Student: Which surface of this DUF427 domain-containing protein does the antibody Fv cover?

The target is: MQAQWNGKVIASSNNIVMVDGNAYFPLEDLDQVYFEPSSHTTECGWKGTASYYNINVDGKVNENAAWFYANPKEAAKQIKGRVAFWKGVVVN

The starting antibody is: VH: QVQLVQSGAEVKKPGSSVKVSCKASGGDFIFYDISWVRQAPGQGLEYLGEVFPYYGDTNYNKKFKGRVTITADKSTSTAYMELSSLRSEDTAVYYCARDRLGGPIDDGGAAYWGQGTMVTVSS VL: DVVMTQSPLSLPVTLGQPASISCRSSQSLLDSNGFTDLNWFQQRPGQSPRRLIYKASYRDSGVPDRFSGSGSGTDFTLKISRVEAEDVGVYYCMQSEQYPYTFGQGTKLEIK

Predicted complex (target, then binder):
């Protein structure tokens, strides 16, 4: 399974966890050159606090387009530290 | 394709109870809130409560004074709503609804709806 | 409980004309994530409700782009840019910021 944005494969993995229709990639399967830390956080009632990356491909930035749970709640423990994508990132 | 299929119409007498089922398919059952909403004939929509099947946690509308019980059976992917001490004003179509998580936060609002179950309370 | 007030309650519209429905909440619907927890539903005659808009302005998949939601705080609007025959029905706003979730009274949209 691959994640693509702005014409680049930004993640590729055969070790995906599917939760709620979202594909969660192992962190090591991201191409780190495209990812920048973000200070943004959100709360999900059952997964916990999400942290975010910005995706930067060739100077084009997609803010907060990747999320992960560093310390998820029990119901979501299987996705701890894994990264999912939204905001126009194509996952297939 | 999420699908919610509810049990059939019921006719009940005042003072009795009704239990409506809602079978979910097409996704992970245990990670979605199942809400119950009713609509009396010619009237608007009224929230009864919900269950989160993974933990079995519930939230209820206090208007019903503890007459509503909402449960989930993870093994059958089925939620239930039971309304006790029925009155004629409980005559309504009862809907189950499920949220959709399309991102990192709960959307909190009934994205998928069952077909509805008519409950008629009459003597 | 958060009170949701819709206006108008009845909305006759000529085909092809725009329509606008207002919804007001008795308190702010801004959540801790910075989203506004306001939803819009359409109920066609004889059908279950269908969600159109969530988080005040996000359109659900499969909802035509002639539908748009706007607003923040306590004042919200659903707009239909050009009304079509299949848009006949009752429209409800619902807040999902705090329990119990509450609906507006509904706005009946009719073609005149």

Tutor: It covers a patch of strands and loops mixing aromatic and charged residues. Numbering is sequential along each chain; H: and L: mark the antibody's heavy and light chains, and target residues have no prefix. CDR-H1 and CDR-H2 meet Trp46 and Ala75, CDR-H3 reaches Asp20, Tyr52, Trp67 and Trp86, and CDR-L1 touches Thr42 and Glu43. All structures and outcomes here are computed predictions, untested by experiment.

Student: How is binding affected by H:Asp33Tyr?

Tutor: Very negatively, the predictions say. This CDR-H1 aspartate has no steady target contact, yet with tyrosine the antibody cannot be placed reliably. The contacts don't explain why. The starting design remains the current lead.

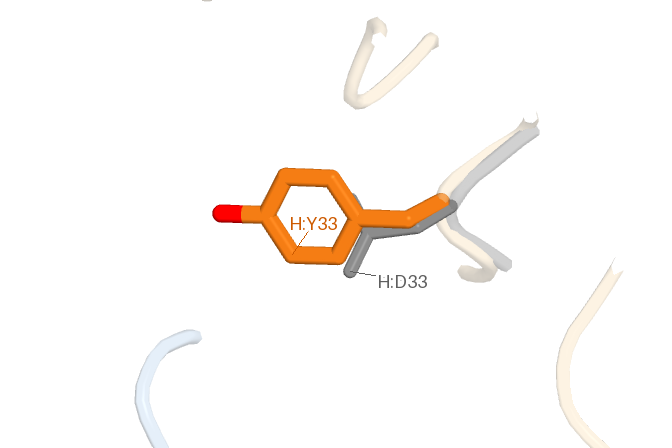
H:Asp33Tyr, with the old side chain gray and the new orange; target residues, blue in close-ups, are too distant to appear. Each close-up shows one of several predicted models, with close polar atoms joined by dashes; the discussion ignores those that don't recur across predictions.

Student: Is H:Phe31Ile/H:Tyr32Ser/H:Arg100Met/H:Leu101Asp an improvement?

Tutor: Yes, a predicted improvement, and it becomes the current lead. In CDR-H1, H:Ile31 keeps Trp46 but trades Ala75 for Asp20, while H:Ser32 gives up tyrosine's hydrogen bond to Asp20. In CDR-H3, H:Met100 grazes Asp20, and H:Asp101 lies against it despite their like charges. The H:Gly103 backbone gains a hydrogen bond to Lys47. No single mutation can take the credit.

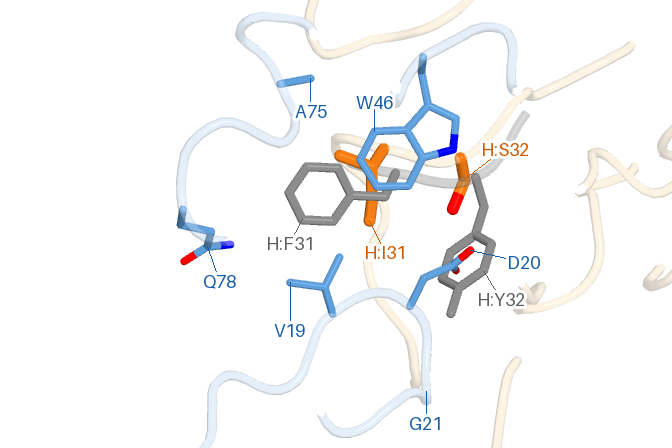
H:Phe31Ile/H:Tyr32Ser with target Asp20, Trp46 and Ala75.

Student: In which direction does H:Asp33Tyr push binding now?

Tutor: Upward, by prediction, so it joins the current lead. Where aspartate has no stable contact, tyrosine rests against Trp46. H:Ile31 and H:Phe52 gain Ala75, and H:Asp101's charge no longer crowds Asp20. The ring plausibly suits tryptophan's broad face, but its benefit apparently depends on the surrounding mutations.

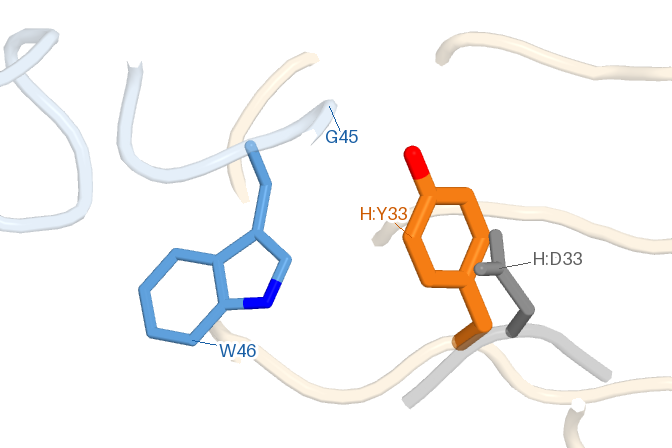
H:Asp33Tyr with target Gly45 and Trp46.

Student: After H:Asp99Ser, does the antibody attach better?

Tutor: Yes, it is predicted to, and the mutation is kept. This CDR-H3 position goes from no steady contact to brushing Asp20, while H:Tyr55 gains packing against Trp46 and a hydrogen bond to its backbone. Removing a negative charge near Asp20 may ease repulsion.

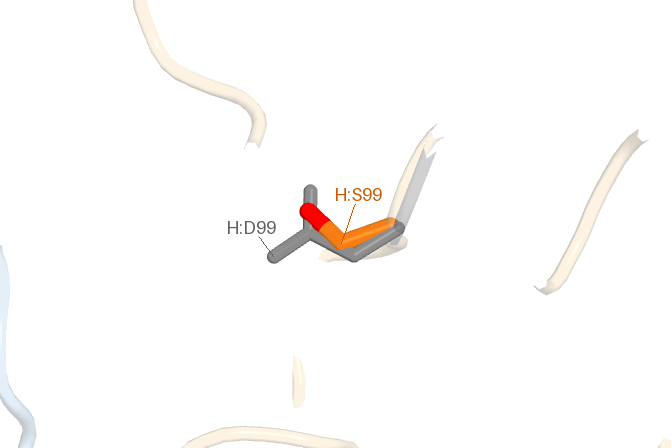
A close-up of H:Asp99Ser.

Student: Would H:Asp28Glu/H:Tyr33Val/H:Arg98Trp/H:Gly103Pro disrupt binding?

Tutor: Yes, predicted binding is severely disrupted, and no credible complex emerges. H:Glu28 retains a negative charge, while the other mutations endanger H:Tyr33's packing against Trp46, H:Arg98's salt bridge to Asp20 and H:Gly103's backbone hydrogen bonds. Their effects can't be separated.

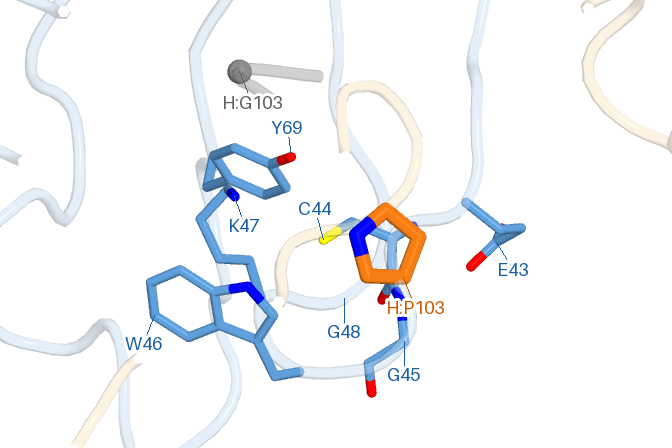
H:Gly103Pro, laid onto the current lead's pose, with target Trp46, Lys47 and Tyr69.

Student: How is binding affected by H:Gly103Phe?

Tutor: Predicted binding drops sharply. Phenylalanine reaches Trp86, but glycine's backbone hydrogen bonds to Lys47 and Tyr69 disappear. Having no side chain probably lets glycine bring the loop's backbone close to the target.

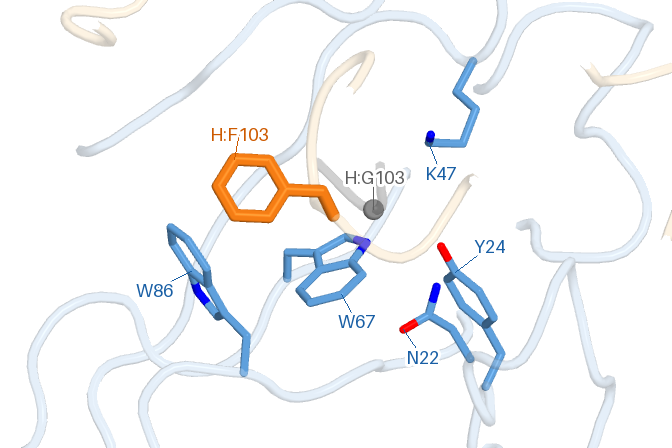
H:Gly103Phe with target Lys47, Trp67 and Trp86.

Student: Does H:Asp106Met improve binding?

Tutor: No, it is a large predicted regression. Methionine preserves this CDR-H3 position's contact with Cys44 but loses the hydrogen bond to the Gly45 backbone. An exposed backbone likely suits aspartate's oxygens better than a greasy chain.

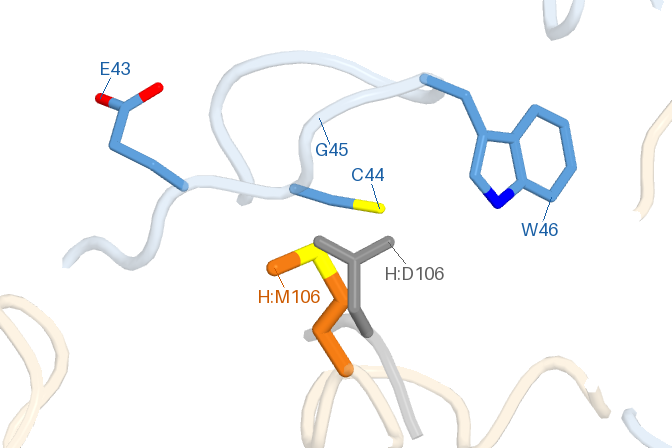
H:Asp106Met with target Cys44 and Gly45.

Student: Which way does H:Tyr33Gln/H:Tyr55His/H:Arg98Lys/H:Pro104Leu push binding?

Tutor: Far downward in the predictions. The original residues engage Trp46, Ala75, Asp20 and the aromatic cluster of Tyr52, Trp67 and Trp86. With all of them replaced, the docking is too uncertain to read new contacts or assign blame.

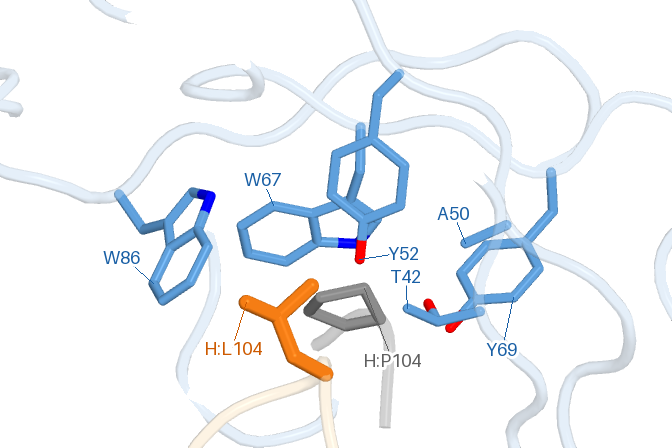
H:Pro104Leu with target Tyr52, Trp67 and Trp86.

Student: Does the antibody attach better after H:Ile31Tyr?

Tutor: No, it is expected to attach much less well. Tyrosine keeps Trp46 and Ala75 and adds a hydrogen bond to Gln78, but H:Tyr55 loses its hold on Trp46. The larger ring may unsettle its neighbors, costing more than the new bond provides.

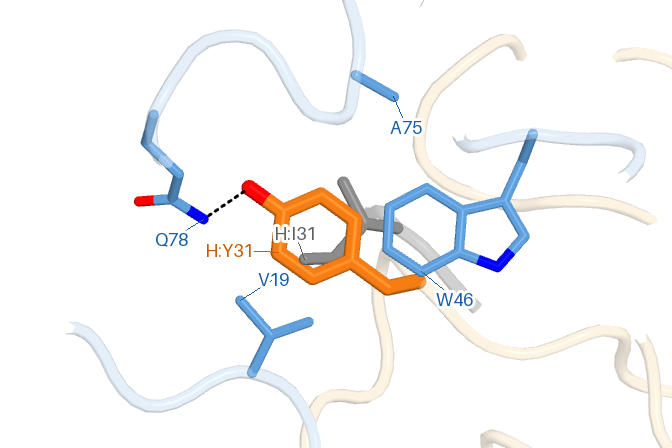
H:Ile31Tyr with target Trp46, Ala75 and Gln78.

Student: Would H:Tyr33Ser/H:Tyr55Ser/H:Met100Leu/L:Asn33Asp disrupt binding?

Tutor: Yes, badly, according to the predictions, which find no dependable arrangement. The serines remove rings that lie against Trp46, and the other mutations alter residues touching Asp20 and Glu43. Lost aromatic packing is a plausible cause, though this design doesn't isolate it.

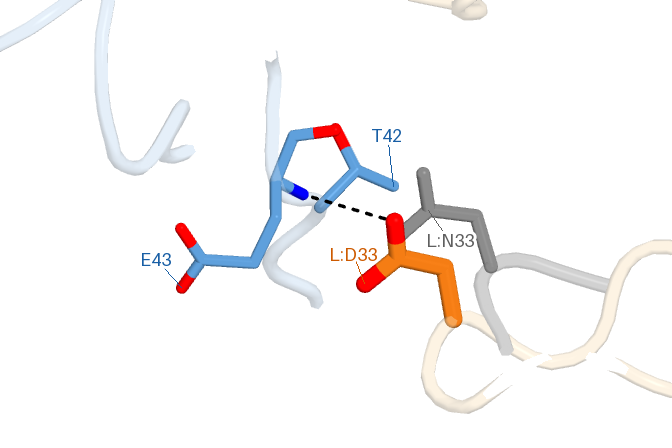
L:Asn33Asp with target Thr42 and Glu43.

Student: How is binding affected by H:Tyr55His alone?

Tutor: Modelled binding suffers greatly. This CDR-H2 tyrosine nestles against Trp46 and Ala75 and hydrogen-bonds to the backbone there and at Glu74. Histidine makes no lasting contact, perhaps because it lacks tyrosine's reach and hydroxyl.

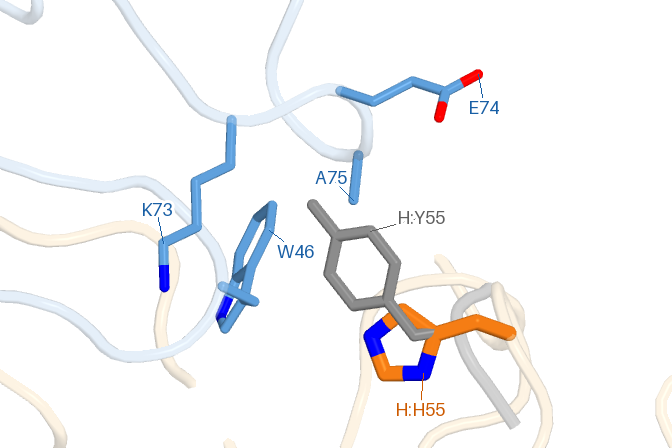
H:Tyr55His with target Trp46, Glu74 and Ala75.

Student: Is the H:Phe52Thr design an improvement?

Tutor: No, predicted binding is about the same, and the current lead stays. This CDR-H2 position loses Trp46 and Ala75, but H:Tyr33 gains a hydrogen bond to Trp46's backbone and H:Asp101 also meets Trp46, which may compensate.

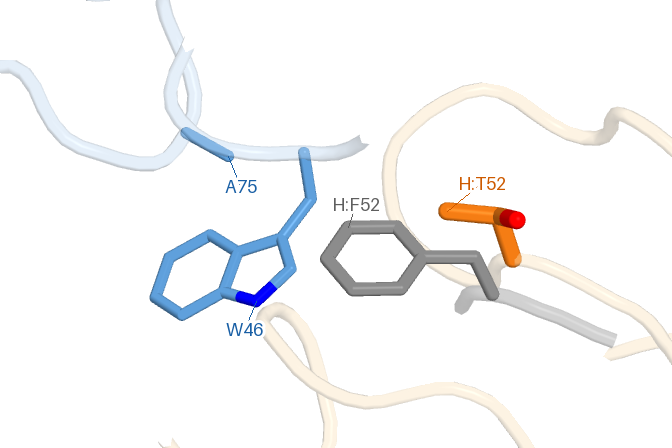
H:Phe52Thr with target Trp46 and Ala75.

Student: In which direction does H:Tyr33Gln alone push binding?

Tutor: Steeply downward, as computed. Glutamine fails to replace tyrosine's contact with Trp46, and H:Phe52 loses Trp46 and Ala75 too. The ring seems both to cover the target and to support neighboring packing.

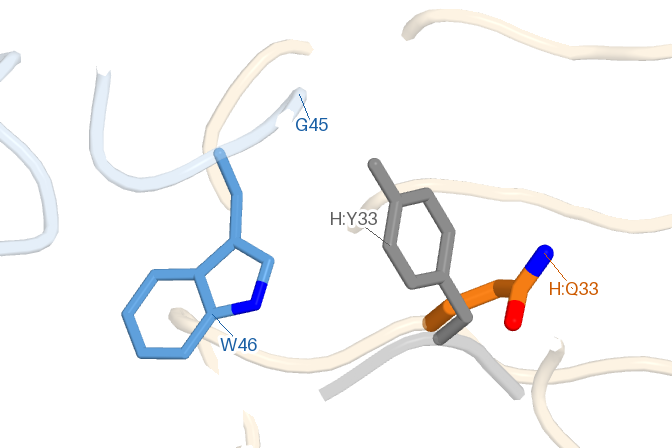
H:Tyr33Gln with target Gly45 and Trp46.

Student: With H:Pro104Trp, does the antibody attach better than before?

Tutor: No, predicted attachment is far weaker. Tryptophan still meets Tyr52, Trp67 and Trp86, and its backbone adds a hydrogen bond to Tyr69. However, H:Ile105 loses Thr42 and H:Tyr55 loses Trp46. Compact, rigid proline may fit this cluster without straining the rest of the interface.

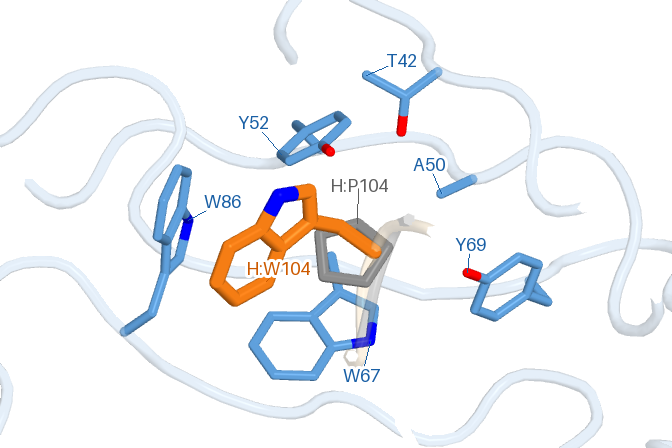
H:Pro104Trp with target Tyr52, Trp67 and Trp86.

Student: Would H:Gly103Met disrupt binding?

Tutor: Yes, the predicted loss is large. Like phenylalanine, methionine trades the backbone bonds to Lys47 and Tyr69 for contact with Trp86. H:Asp101 also loses hydrogen bonds to Asn22 and Tyr24. Even a flexible side chain seems too bulky here.

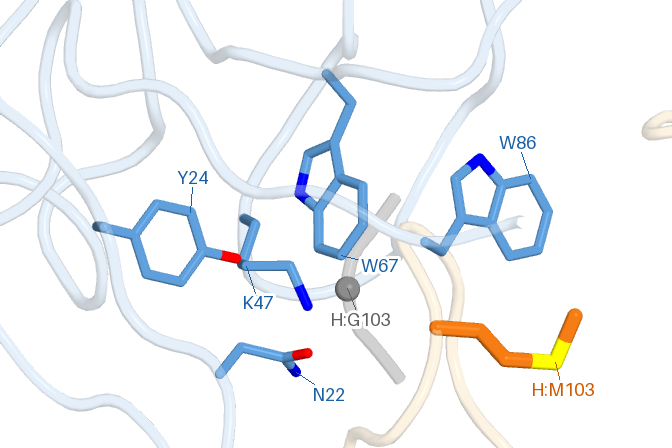
H:Gly103Met with target Asn22, Tyr24, Lys47 and Trp86.

Student: How is binding affected by H:Ile31Tyr/H:Ser32Tyr/H:Asp101Ser/L:Phe35Tyr?

Tutor: Very negatively, by prediction. H:Tyr31 hydrogen-bonds to Gln78 and H:Tyr32 to Asp20's backbone, but H:Ser101 lacks aspartate's salt bridge to Lys47 and hydrogen bond to Tyr24. H:Arg98 loses its bridge to Asp20, and L:Tyr35 only skims Trp86, where phenylalanine packs. The lost charge pairs may matter, though H:Ile31Tyr is already harmful alone.

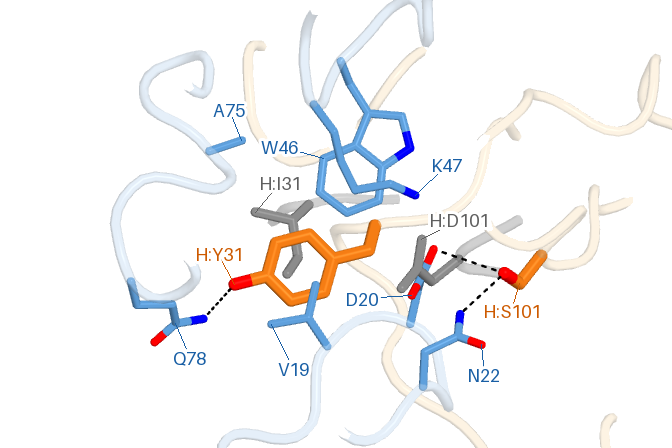
H:Ile31Tyr/H:Asp101Ser with target Asp20, Asn22, Trp46, Lys47 and Gln78.

Student: Does H:Tyr54Ile represent an improvement?

Tutor: No, a major regression is predicted. In CDR-H2, isoleucine keeps Ala75 but loses Glu74, and H:Phe52 slips off Ala75. A short, branched side chain probably covers this target loop less well than a ring.

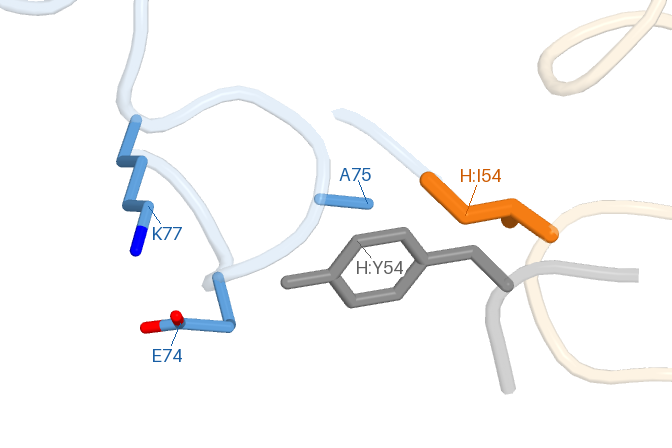
H:Tyr54Ile with target Glu74, Ala75 and Lys77.

Student: Which way does L:Asn33Asp alone push binding?

Tutor: Downward, in the predictions. This CDR-L1 residue keeps Thr42 and its hydrogen bond to Glu43's backbone but stops packing against Glu43. The shapes are similar, so repulsion between the acids is a reasonable explanation.

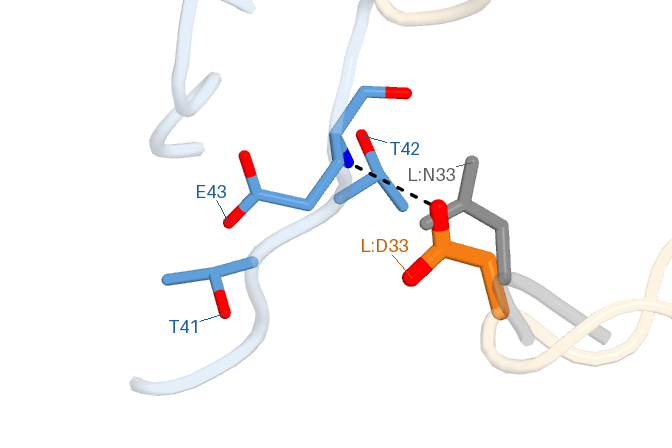
L:Asn33Asp with target Thr41, Thr42 and Glu43.

Student: Which design comes out best overall?

Tutor: The one carrying H:Phe31Ile/H:Tyr32Ser/H:Asp33Tyr/H:Asp99Ser/H:Arg100Met/H:Leu101Asp. It is predicted to bind far better than the start, with a confidently modelled interface.

Its sequence is: VH: QVQLVQSGAEVKKPGSSVKVSCKASGGDFIISYISWVRQAPGQGLEYLGEVFPYYGDTNYNKKFKGRVTITADKSTSTAYMELSSLRSEDTAVYYCARSMDGGPIDDGGAAYWGQGTMVTVSS VL: DVVMTQSPLSLPVTLGQPASISCRSSQSLLDSNGFTDLNWFQQRPGQSPRRLIYKASYRDSGVPDRFSGSGSGTDFTLKISRVEAEDVGVYYCMQSEQYPYTFGQGTKLEIK

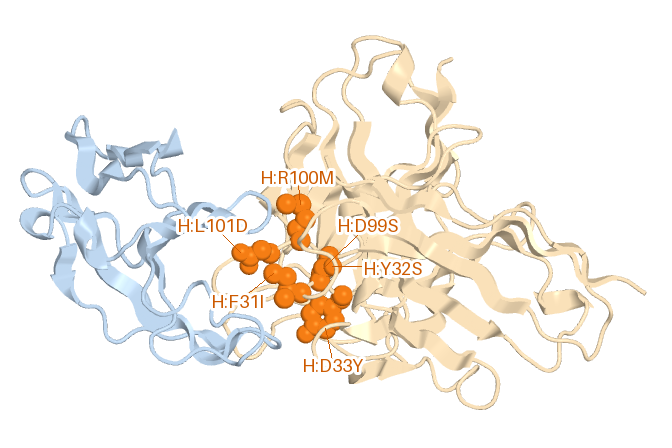
The whole final complex, with the target pale blue, the antibody pale orange and the changed side chains as orange spheres.

Student: What does this target want from a binder?

Tutor: Around Trp46, Glu74 and Ala75, the predictions favor tyrosines at H:33, H:54 and H:55, with isoleucine rather than tyrosine at H:31. H:Tyr33 helps only in a suitable background, while H:Phe52 can give way to threonine.

At the charged patch, they favor neutral serine at H:99, in a design where H:Arg98 pairs with Asp20 and H:Asp101 with Lys47, though neither pairing is tested alone. Further along CDR-H3, they favor glycine at H:103 for backbone hydrogen bonds, proline at H:104 against the aromatic cluster, and aspartate at H:106 for the Gly45 backbone.

They argue against bulk at H:103 or H:104, an acid in place of L:Asn33 beside Glu43, and new contacts gained at the expense of H:Tyr55's hold on Trp46.